# Reading a nanobody interface on an M23 peptidase domain protein

The surface this nanobody covers is a patch of strands and loops that offers both hydrophobic side chains and exposed backbone. It belongs to a Peptidase M23 domain-containing protein from Micromonosporaceae.

Target sequence: MRLIRTLAGLAASALFLTACAGSPGGASTAATPRFVNPATAAPTITPGLKLPSSAPATSTTPSPSASVAPSAKTPAVKVKYVFPVKASNVAFHPTHSKYPATDIFADCGETVVATTSGVVLEVSRTDVYVKGSADGPNNGGLSVSLLGDDGVRYYGSHFSKVLTDIRAGVRVTAGRPLGKVGHTGNANGVCHLHYGISPPCAKVGDWKVRRGVVWPATFLTSWRADGQKSPVATVKAWKSSHNCKA

Starting nanobody: EVQLVESGGRLVRTGGSLRLSCAASGFTSDISTMGWFRQAPGKEREVVAAILWNFGYTWHADFVKGRFTISRDNAKNTVYLQMNSLKPEDTAVYYCAALRRGRSFGIPGEYAYWGQGTQVTVSS

Folding the sequences together gives this model.
């Protein structure tokens, strides 16, 4: 398995109808990504994760009553960020040739974790990518997207496995294992995690936004070094200036 | 106390359209998500669509993506499910439900408040 210098990123046009259902933003222009050096080795990581799963509880019957809607505003949420791959030997580049995302190169089978606490939005468990086909939502192979408590969507793809208990609508905490680094989808046989940061544009066919619209490298550099740099302002600025059109 | 009342369920033909409504009262700032669920005879309740209230994010299960659309009217405290291109397998009782913060929107047992349900029947 020789290195493939090509980043994942067959950028392709898919003509989907997109509608933005999110709240109006007031942020400024999108952030400019910066180059980062590859991380050096940290403590050895043992592959293969075993995690407990929570069983869902049964539903309860509602009671009737009447009242008025709430008006209180929710306070700002403070969140914790972690680097999304548990591995000592990782490398990533500051830019991608076609759209703002980063490939995090790591050994096959390294554990992918939730960058931050939130709720799982979408999971792909089937690699239906066909080499040579037009770019589309299947390019990622096995994937997970997560809406963080910070209001930002985090997307990882090319997994070899998504853990069974990671399903749409499941809440996760920062650092919870999601799956394993692989080379499914349009990864050219090279194990890496494609990592994308985007606003939660809740539109059918929003794969062009989901795959990444702000450069992750600055945030990945921070999180790799146990920093807490937040992408919230950058994502809000992008949404305000692009209105969920990538 | 939160009360949810669904309406709009009826018999429709395959390929037809239907709009369900969920009137909510007694909402508190503790509610993070409104969801639509369905339960066909002999099956478990399953999440169809959800709206994450504080983010305005709408989510749809893969089996209804492109056909169903969840939306809301904040002024009326009402959540809608627009159902297009209906199929016989969409026949079910549809429930509106409300989720408190910090819980999983895909897990029926984590929802604190439920409507009584409205029947949707799709005939060939």
């Amino acid at each position: 398995m020789r290195l493939i210098r090509t980043l994942a990123g067959l950028a392709a046009s898919a003509l989907f109808l997109t509608a933005c259902a999110g709240s109006p933003g007031g942020a400024s222009t999108a952030a400019t990504p910066r180059f980062v050096n590859p991380a050096t080795a940290a403590p050895t990581i043992t592959p293969g994760l075993k995690l407990p799963s929570s069983a869902p509880a049964t539903s309860t019957t509602p009671s009737p009553s009447a009242s008025v809607a709430p008006s209180a505003k929710t306070p700002a949420v403070k969140v914790k960020y972690v680097f999304p791959v548990k591995a000592s030997n990782v490398a990533f580049h500051p830019t991608h040739s076609k759209y703002p995302a980063t490939d995090i190169f790591a050994d096959c089978g390294e554990t992918v974790v939730a960058t931050t606490s939130g709720v799982v939005l979408e999971v792909s468990r089937t690699d239906v990518y066909v080499k040579g086909s037009a770019d589309g939502p299947n390019n990622g192979g096995l994937s997970v997207s997560l809406l963080g408590d910070d209001g930002v969507r985090y997307y990882g793809s090319h997994f070899s496995k998504v853990l069974t208990d990671i399903r749409a609508g499941v809440r996760v905490t920062a650092g919870r294992p999601l799956g394993k680094v692989g080379h499914t989808g349009n990864a050219n046989g090279v194990c890496h995690l494609h990592y994308g940061i985007s606003p939660p544009c809740a539109k059918v066919g929003d794969w062009k936004v989901r795959r990444g619209v702000v450069w992750p490298a600055t945030f990945l550099t921070s999180w790799r070094a146990d920093g807490q740099k937040s992408p919230v302002a950058t994502v809000k600025a992008w949404k305000s200036s692009h209105n969920c059109k990538a | 106390e939160v009360q949810l009342v669904e309406s709009g369920g009826r018999l429709v033909r395959t390929g037809g359209s239907l709009r369900l409504s969920c009137a909510a009262s007694g909402f508190t700032s503790d509610i993070s998500t409104m969801g639509w669920f369905r339960q066909a005879p002999g099956k478990e309740r399953e999440v169809v669509a959800a709206i994450l209230w504080n983010f305005g994010y709408t989510w749809h299960a893969d089996f209804v993506k492109g056909r169903f659309t969840i939306s809301r009217d904040n002024a009326k405290n009402t959540v809608y499910l627009q159902m297009n291109s209906l199929k016989p397998e969409d026949t079910a009782v549809y429930y509106c439900a409300a989720l408190r913060r910090g819980r999983s929107f895909g897990i029926p047992g984590e929802y604190a408040y439920w409507g009584q349900g409205t029947q949707v029947t799709v005939s060939s």

Residues are numbered sequentially along each chain, not by an antibody scheme. At the start, the binder's CDR2 lies over target residues including L121, L147 and P200, while its CDR3 meets the target's V119 and the stretch from G169 to R171. Every structure and every effect on binding here comes from computation, not experiment.

## 1. G56→D

Q: After G56→D in CDR2, does the binder hold the target more or less avidly?

A: Far more avidly, by prediction. Neither glycine nor aspartate makes a stable target contact here, so direct contacts do not explain the gain. The binder takes a different pose, perhaps because replacing a flexible glycine alters the loop's preferred shape. This variant becomes the best design so far.

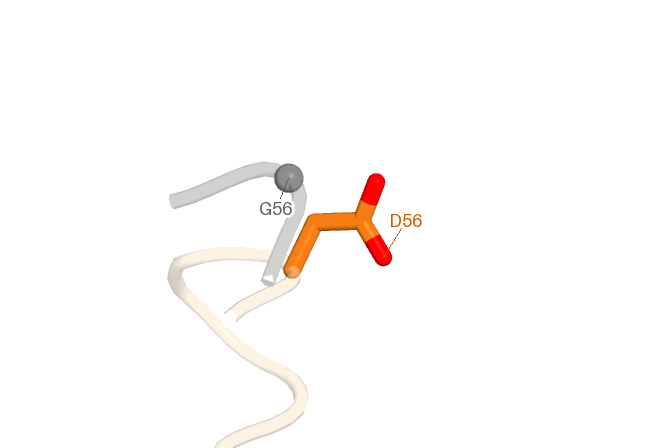
G56→D, with the old residue gray and the new one orange; target residues, blue in close-ups, are too distant to appear here. The close-ups each come from a single predicted structure, whose polar contacts are dashed; the text goes by what most predictions agree on, which may be fewer bonds.

## 2. I31→Y and L52→I

Q: Is binding lost with I31→Y in CDR1 and L52→I in CDR2?

A: Yes, predicted binding declines. In a changed pose, Y31 rests against the target's L49, whereas I31 has no regular partner. L52 only grazes the target's V119 and L147, while I52 packs against L147. The added packing does not explain the decline, and neither substitution can be blamed alone. Both are dropped.

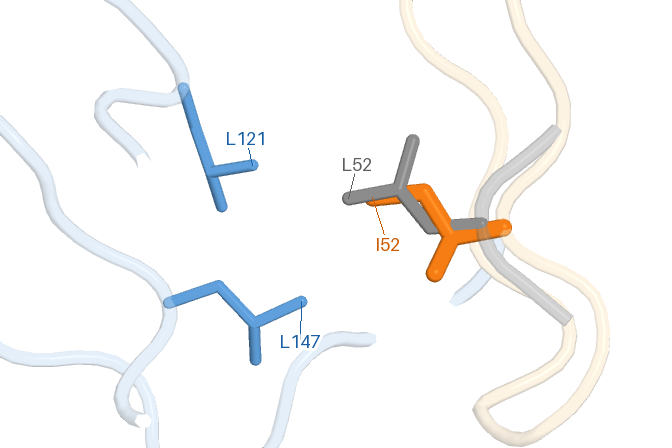
L52→I beside target residues L121 and L147, with the old binder laid onto the new pose.

## 3. W53→L and T58→M

Q: Would W53→L and T58→M, both in CDR2, make the binder better?

A: Probably, yes; computed binding improves. The packing of W53 against the target's A69 disappears with leucine, while M58 brushes the target's A202, where T58 has no lasting contact. The pose shifts, possibly to a more comfortable fit, but the two contributions cannot be separated. Both join D56 in the best design so far.

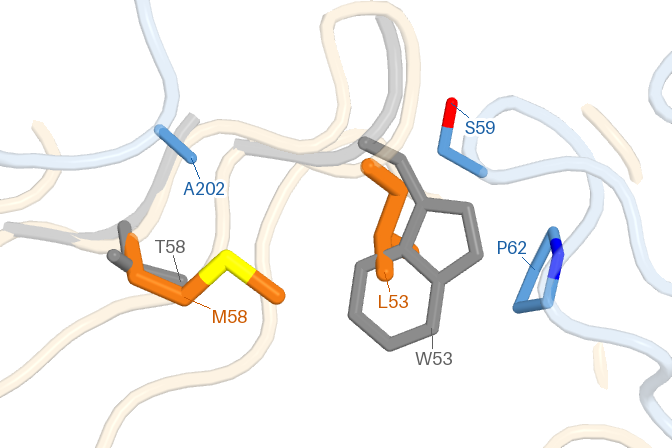
W53→L and T58→M with target residues S59, P62 and A202, the old binder overlaid on the new pose.

## 4. Y111→D

Q: After Y111→D in CDR3, is the target bound more or less avidly?

A: Far less avidly, the prediction suggests. Y111 has no consistent target contact, yet with aspartate the binder cannot be placed reliably. The tyrosine may support CDR3 from within the nanobody. Y111 stays.

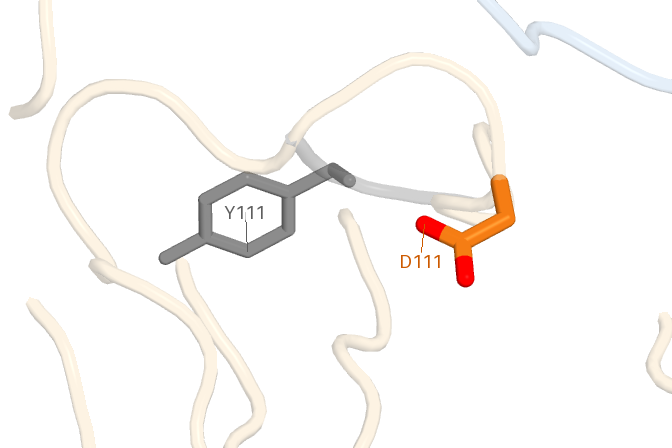
Y111→D laid onto the earlier pose, with no target residue near enough to draw.

## 5. Y57→D and F105→R

Q: Is binding lost with Y57→D in CDR2 and F105→R in CDR3?

A: Yes, modelled binding falls steeply. Y57 lies against the target's L121 and P200, and F105 against its V119 and G169. With both rings replaced by charged groups, no convincing pose emerges. Charge probably suits these nonpolar surfaces poorly, though this variant cannot apportion the damage. Neither substitution is kept.

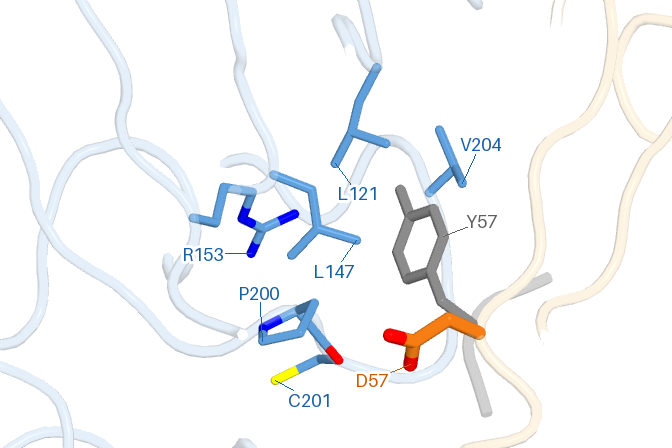
Y57→D laid onto the earlier pose, among target residues including L121, L147 and P200.

## 6. N54→S and G106→P

Q: Would N54→S in CDR2 and G106→P in CDR3 improve the binder?

A: Probably not; it is predicted to be far worse. S54 gives up the faint contacts of N54 with the target's S71 and T74. P106 rests against the target's G169 but loses glycine's backbone hydrogen bond to it. As the pose shifts, the binder's W59 loses its hydrogen bond and packing with target L121, and the binder's K65 loses its salt bridge with target E122.

Proline has no backbone NH and restricts loop shape, making it a plausible but unproven cause. Both substitutions are discarded.

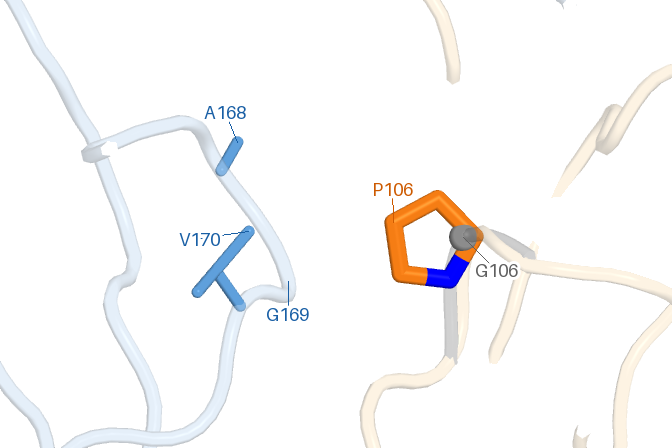
G106→P beside target residues A168, G169 and V170, with the old binder laid onto the new pose.

## 7. F27→Y

Q: After F27→Y in CDR1, does the nanobody bind more or less avidly?

A: Apparently neither; predicted binding is about the same. F27 just grazes the target's S67, and Y27, in a different pose, has no steady partner. This peripheral position seems to tolerate the extra hydroxyl. The best design so far keeps F27.

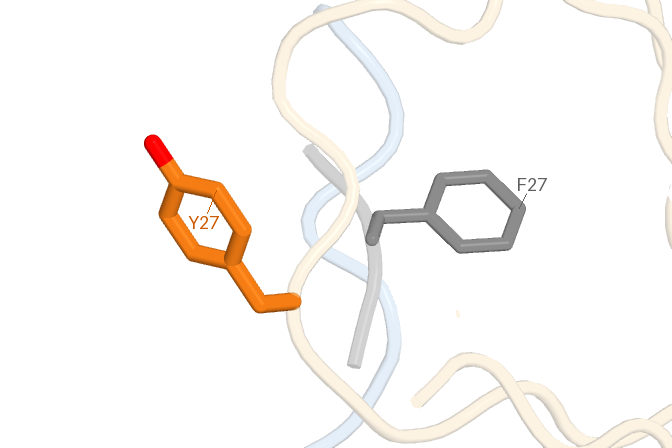
F27→Y, with the old binder laid onto the new pose and no target residue in range.

## 8. Y111→N

Q: Is binding lost with Y111→N in CDR3?

A: Yes, computed binding drops sharply. The pose shifts, but neither residue keeps a target contact that would explain the loss. Since neutral asparagine fares badly, as aspartate does, the missing ring is a likelier cause than charge. Y111 is retained.

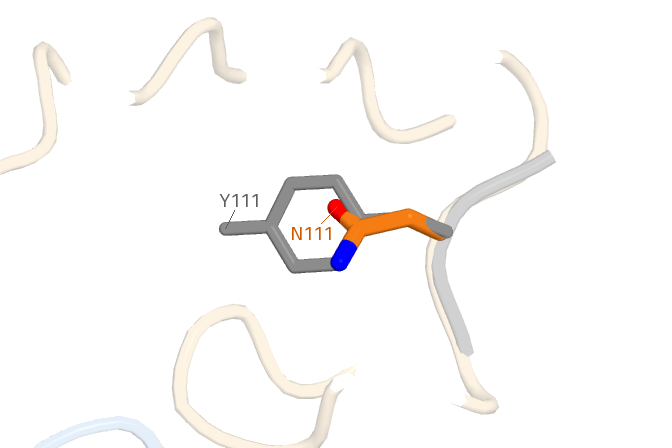
Y111→N, with the old binder overlaid on the new pose and no target residue close enough to show.

## 9. F105→R

Q: Would F105→R on its own make the binder better?

A: Probably not; it looks far worse in the prediction. F105 nestles against the target's V119 and G169, and its backbone hydrogen-bonds to that of G169. Arginine leaves no dependable pose, perhaps because its charged tip is costly to bury there. This substitution is damaging even with the binder's Y57 intact, and is set aside.

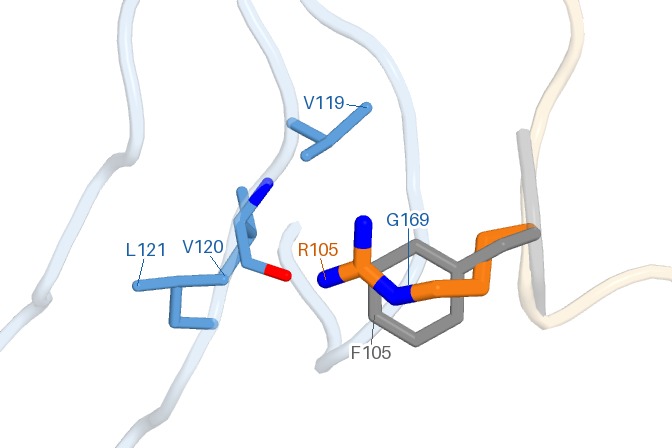
F105→R laid onto the earlier pose, near target residues V119, V120, L121 and G169.

## 10. F55→N

Q: After F55→N in CDR2, is the target held more or less avidly?

A: Much less avidly, according to the model. F55 covers the target's L147, D149 and G151, whereas N55 meets the target's P200 in a different pose. A small polar amide probably cannot replace the ring's broad nonpolar face. F55 stays.

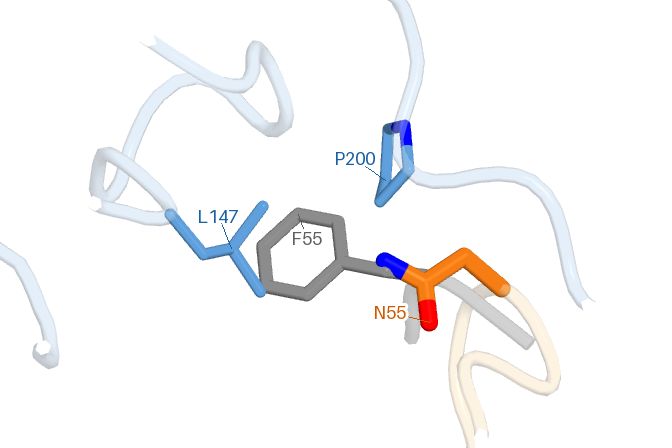
F55→N with target residues L147 and P200, the old binder laid onto the new pose.

## 11. R103→Y

Q: Is binding lost with R103→Y in CDR3?

A: Yes, binding is expected to weaken. Arginine and tyrosine both make only glancing contact with the target's V119 and R171. The pose differs, but these contacts offer no explanation for the decline. R103 remains.

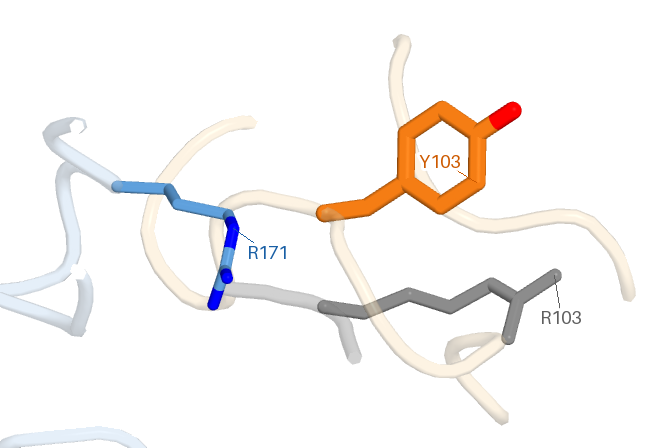
R103→Y beside the target's R171.

## 12. T28→L and S104→W

Q: Would T28→L in CDR1 and S104→W in CDR3 give a better binder?

A: Probably not; modelled binding is far poorer. T28 has no stable target contact, but S104 sits against the target's V170 and hydrogen-bonds to the backbone of its R171. The variant has no trustworthy pose. Tryptophan may be too bulky for serine's place, although its effect is not isolated. Neither is carried forward.

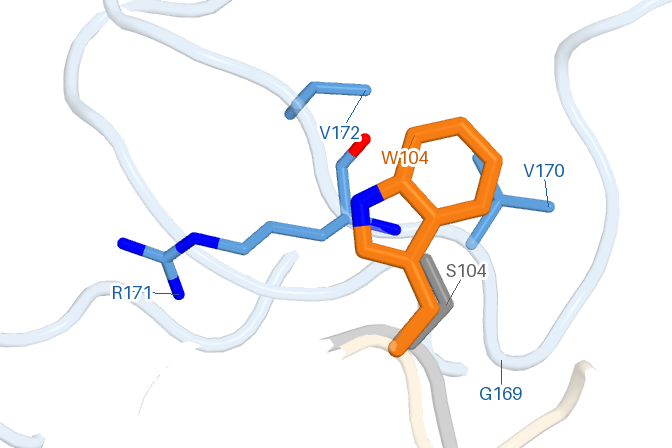
S104→W laid onto the earlier pose, alongside target residues G169 to V172.

## 13. F55→P

Q: After F55→P in CDR2, does the nanobody bind more or less avidly?

A: Less avidly, by prediction. Phenylalanine's packing against the target's L147, D149 and G151 gives way to a light touch on its K239 in another pose. Proline is largely nonpolar, so this result and the asparagine variant together suggest that the aromatic ring's size and shape matter. F55 is kept.

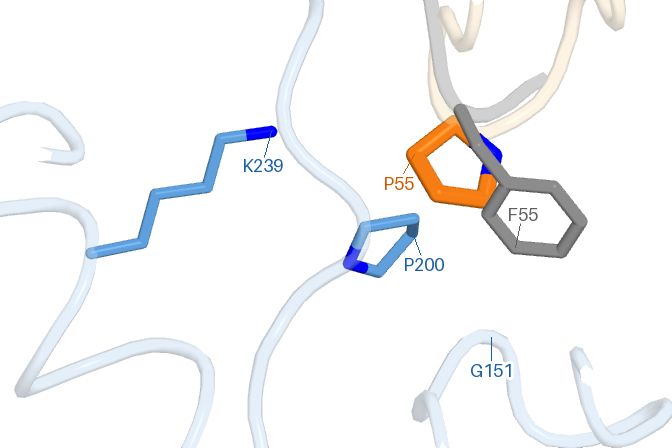
F55→P with target residues G151, P200 and K239, the old binder overlaid on the new pose.

## 14. G106→L

Q: Is binding lost with G106→L in CDR3?

A: Yes, predicted binding declines greatly. G106 forms a backbone-to-backbone hydrogen bond with the target's G169, and with leucine the binder finds no clear placement. Leucine has a backbone NH, so the likely difficulty is crowding, or a backbone shape that favors glycine. G106 stays.

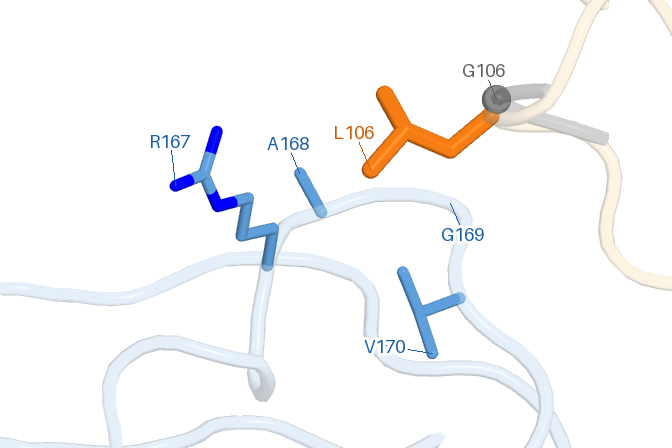
G106→L laid onto the earlier pose, next to target residues R167 to V170.

## 15. R103→W and G106→Q

Q: Would R103→W and G106→Q, both in CDR3, make the binder better?

A: Probably not; the computed result is far worse. Beforehand, R103 skims the target's V119 and R171, and G106 hydrogen-bonds to its G169. Afterwards, the pose is uncertain. Other substitutions at each position are harmful alone, so either could contribute here. Both are dropped.

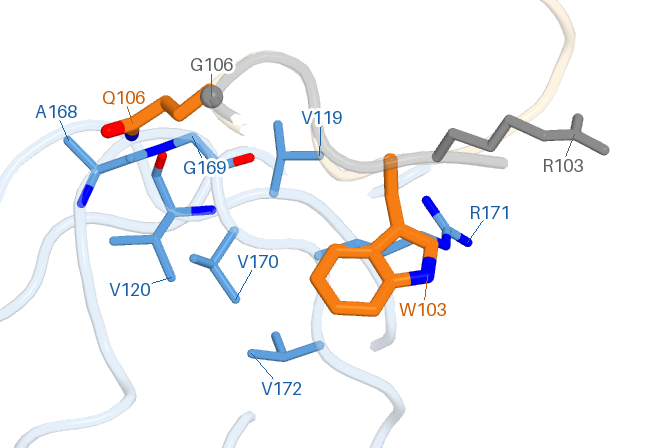
R103→W and G106→Q laid onto the earlier pose, with target residues including V119, G169 and R171.

## 16. F105→I

Q: After F105→I in CDR3, is the target bound more or less avidly?

A: Far less avidly, the model indicates. F105 packs against the target's V119 and G169 and pairs with the latter's backbone, while isoleucine yields no reliable pose. Hydrophobicity alone seems insufficient: both isoleucine and arginine lack the aromatic ring that appears to fit here. F105 is retained.

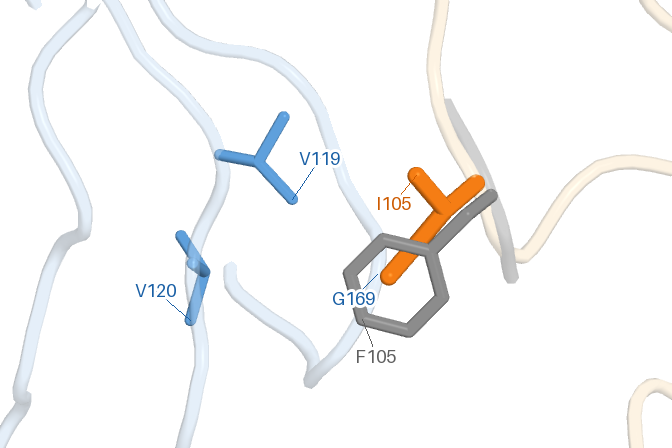
F105→I near target residues V119, V120 and G169.

## The best design overall

Variant 3, carrying W53→L, G56→D and T58→M, is the best design. It is predicted to bind far better than the starting nanobody, and its interface is modelled with confidence.

Final sequence: EVQLVESGGRLVRTGGSLRLSCAASGFTSDISTMGWFRQAPGKEREVVAAILLNFDYMWHADFVKGRFTISRDNAKNTVYLQMNSLKPEDTAVYYCAALRRGRSFGIPGEYAYWGQGTQVTVSS

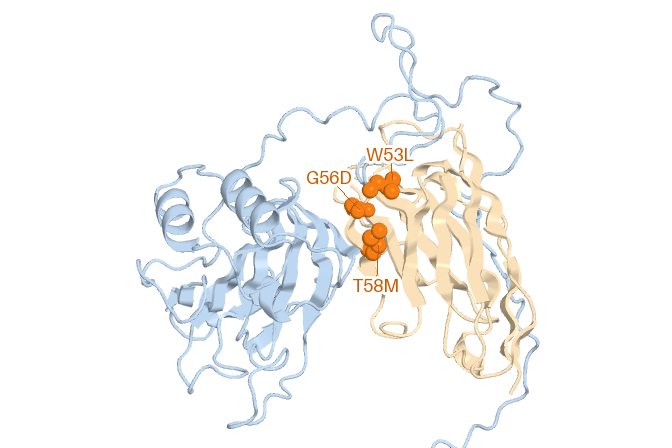
The whole final complex, with the target pale blue, the binder pale orange and the side chains that differ from the start as orange spheres.

## What this target wants from a binder

The predictions favor a CDR3 that lies close along the target's G169 to R171. That means a small hydrogen-bonding residue at binder position 104, an aromatic ring at 105 against the target's V119, and glycine at 106. Single substitutions support the last two preferences, while the case for S104 rests on its contacts and a paired change.

In CDR2 they favor aromatic side chains: F55 over the target's L147, D149 and G151, Y57 over its L121 and P200, and W59 against its L121 and A168, with a hydrogen bond to the L121 backbone. Only F55 is tested alone. From the binder's framework, K65 adds a salt bridge to target E122, and N77 rests against target S65.

Binder residues with little direct contact matter too: the predictions prefer D56, the L53 and M58 pair, R103 and Y111. They argue against removing the rings at binder positions 55, 105 and 111, and against adding bulk where CDR3 meets the target's backbone.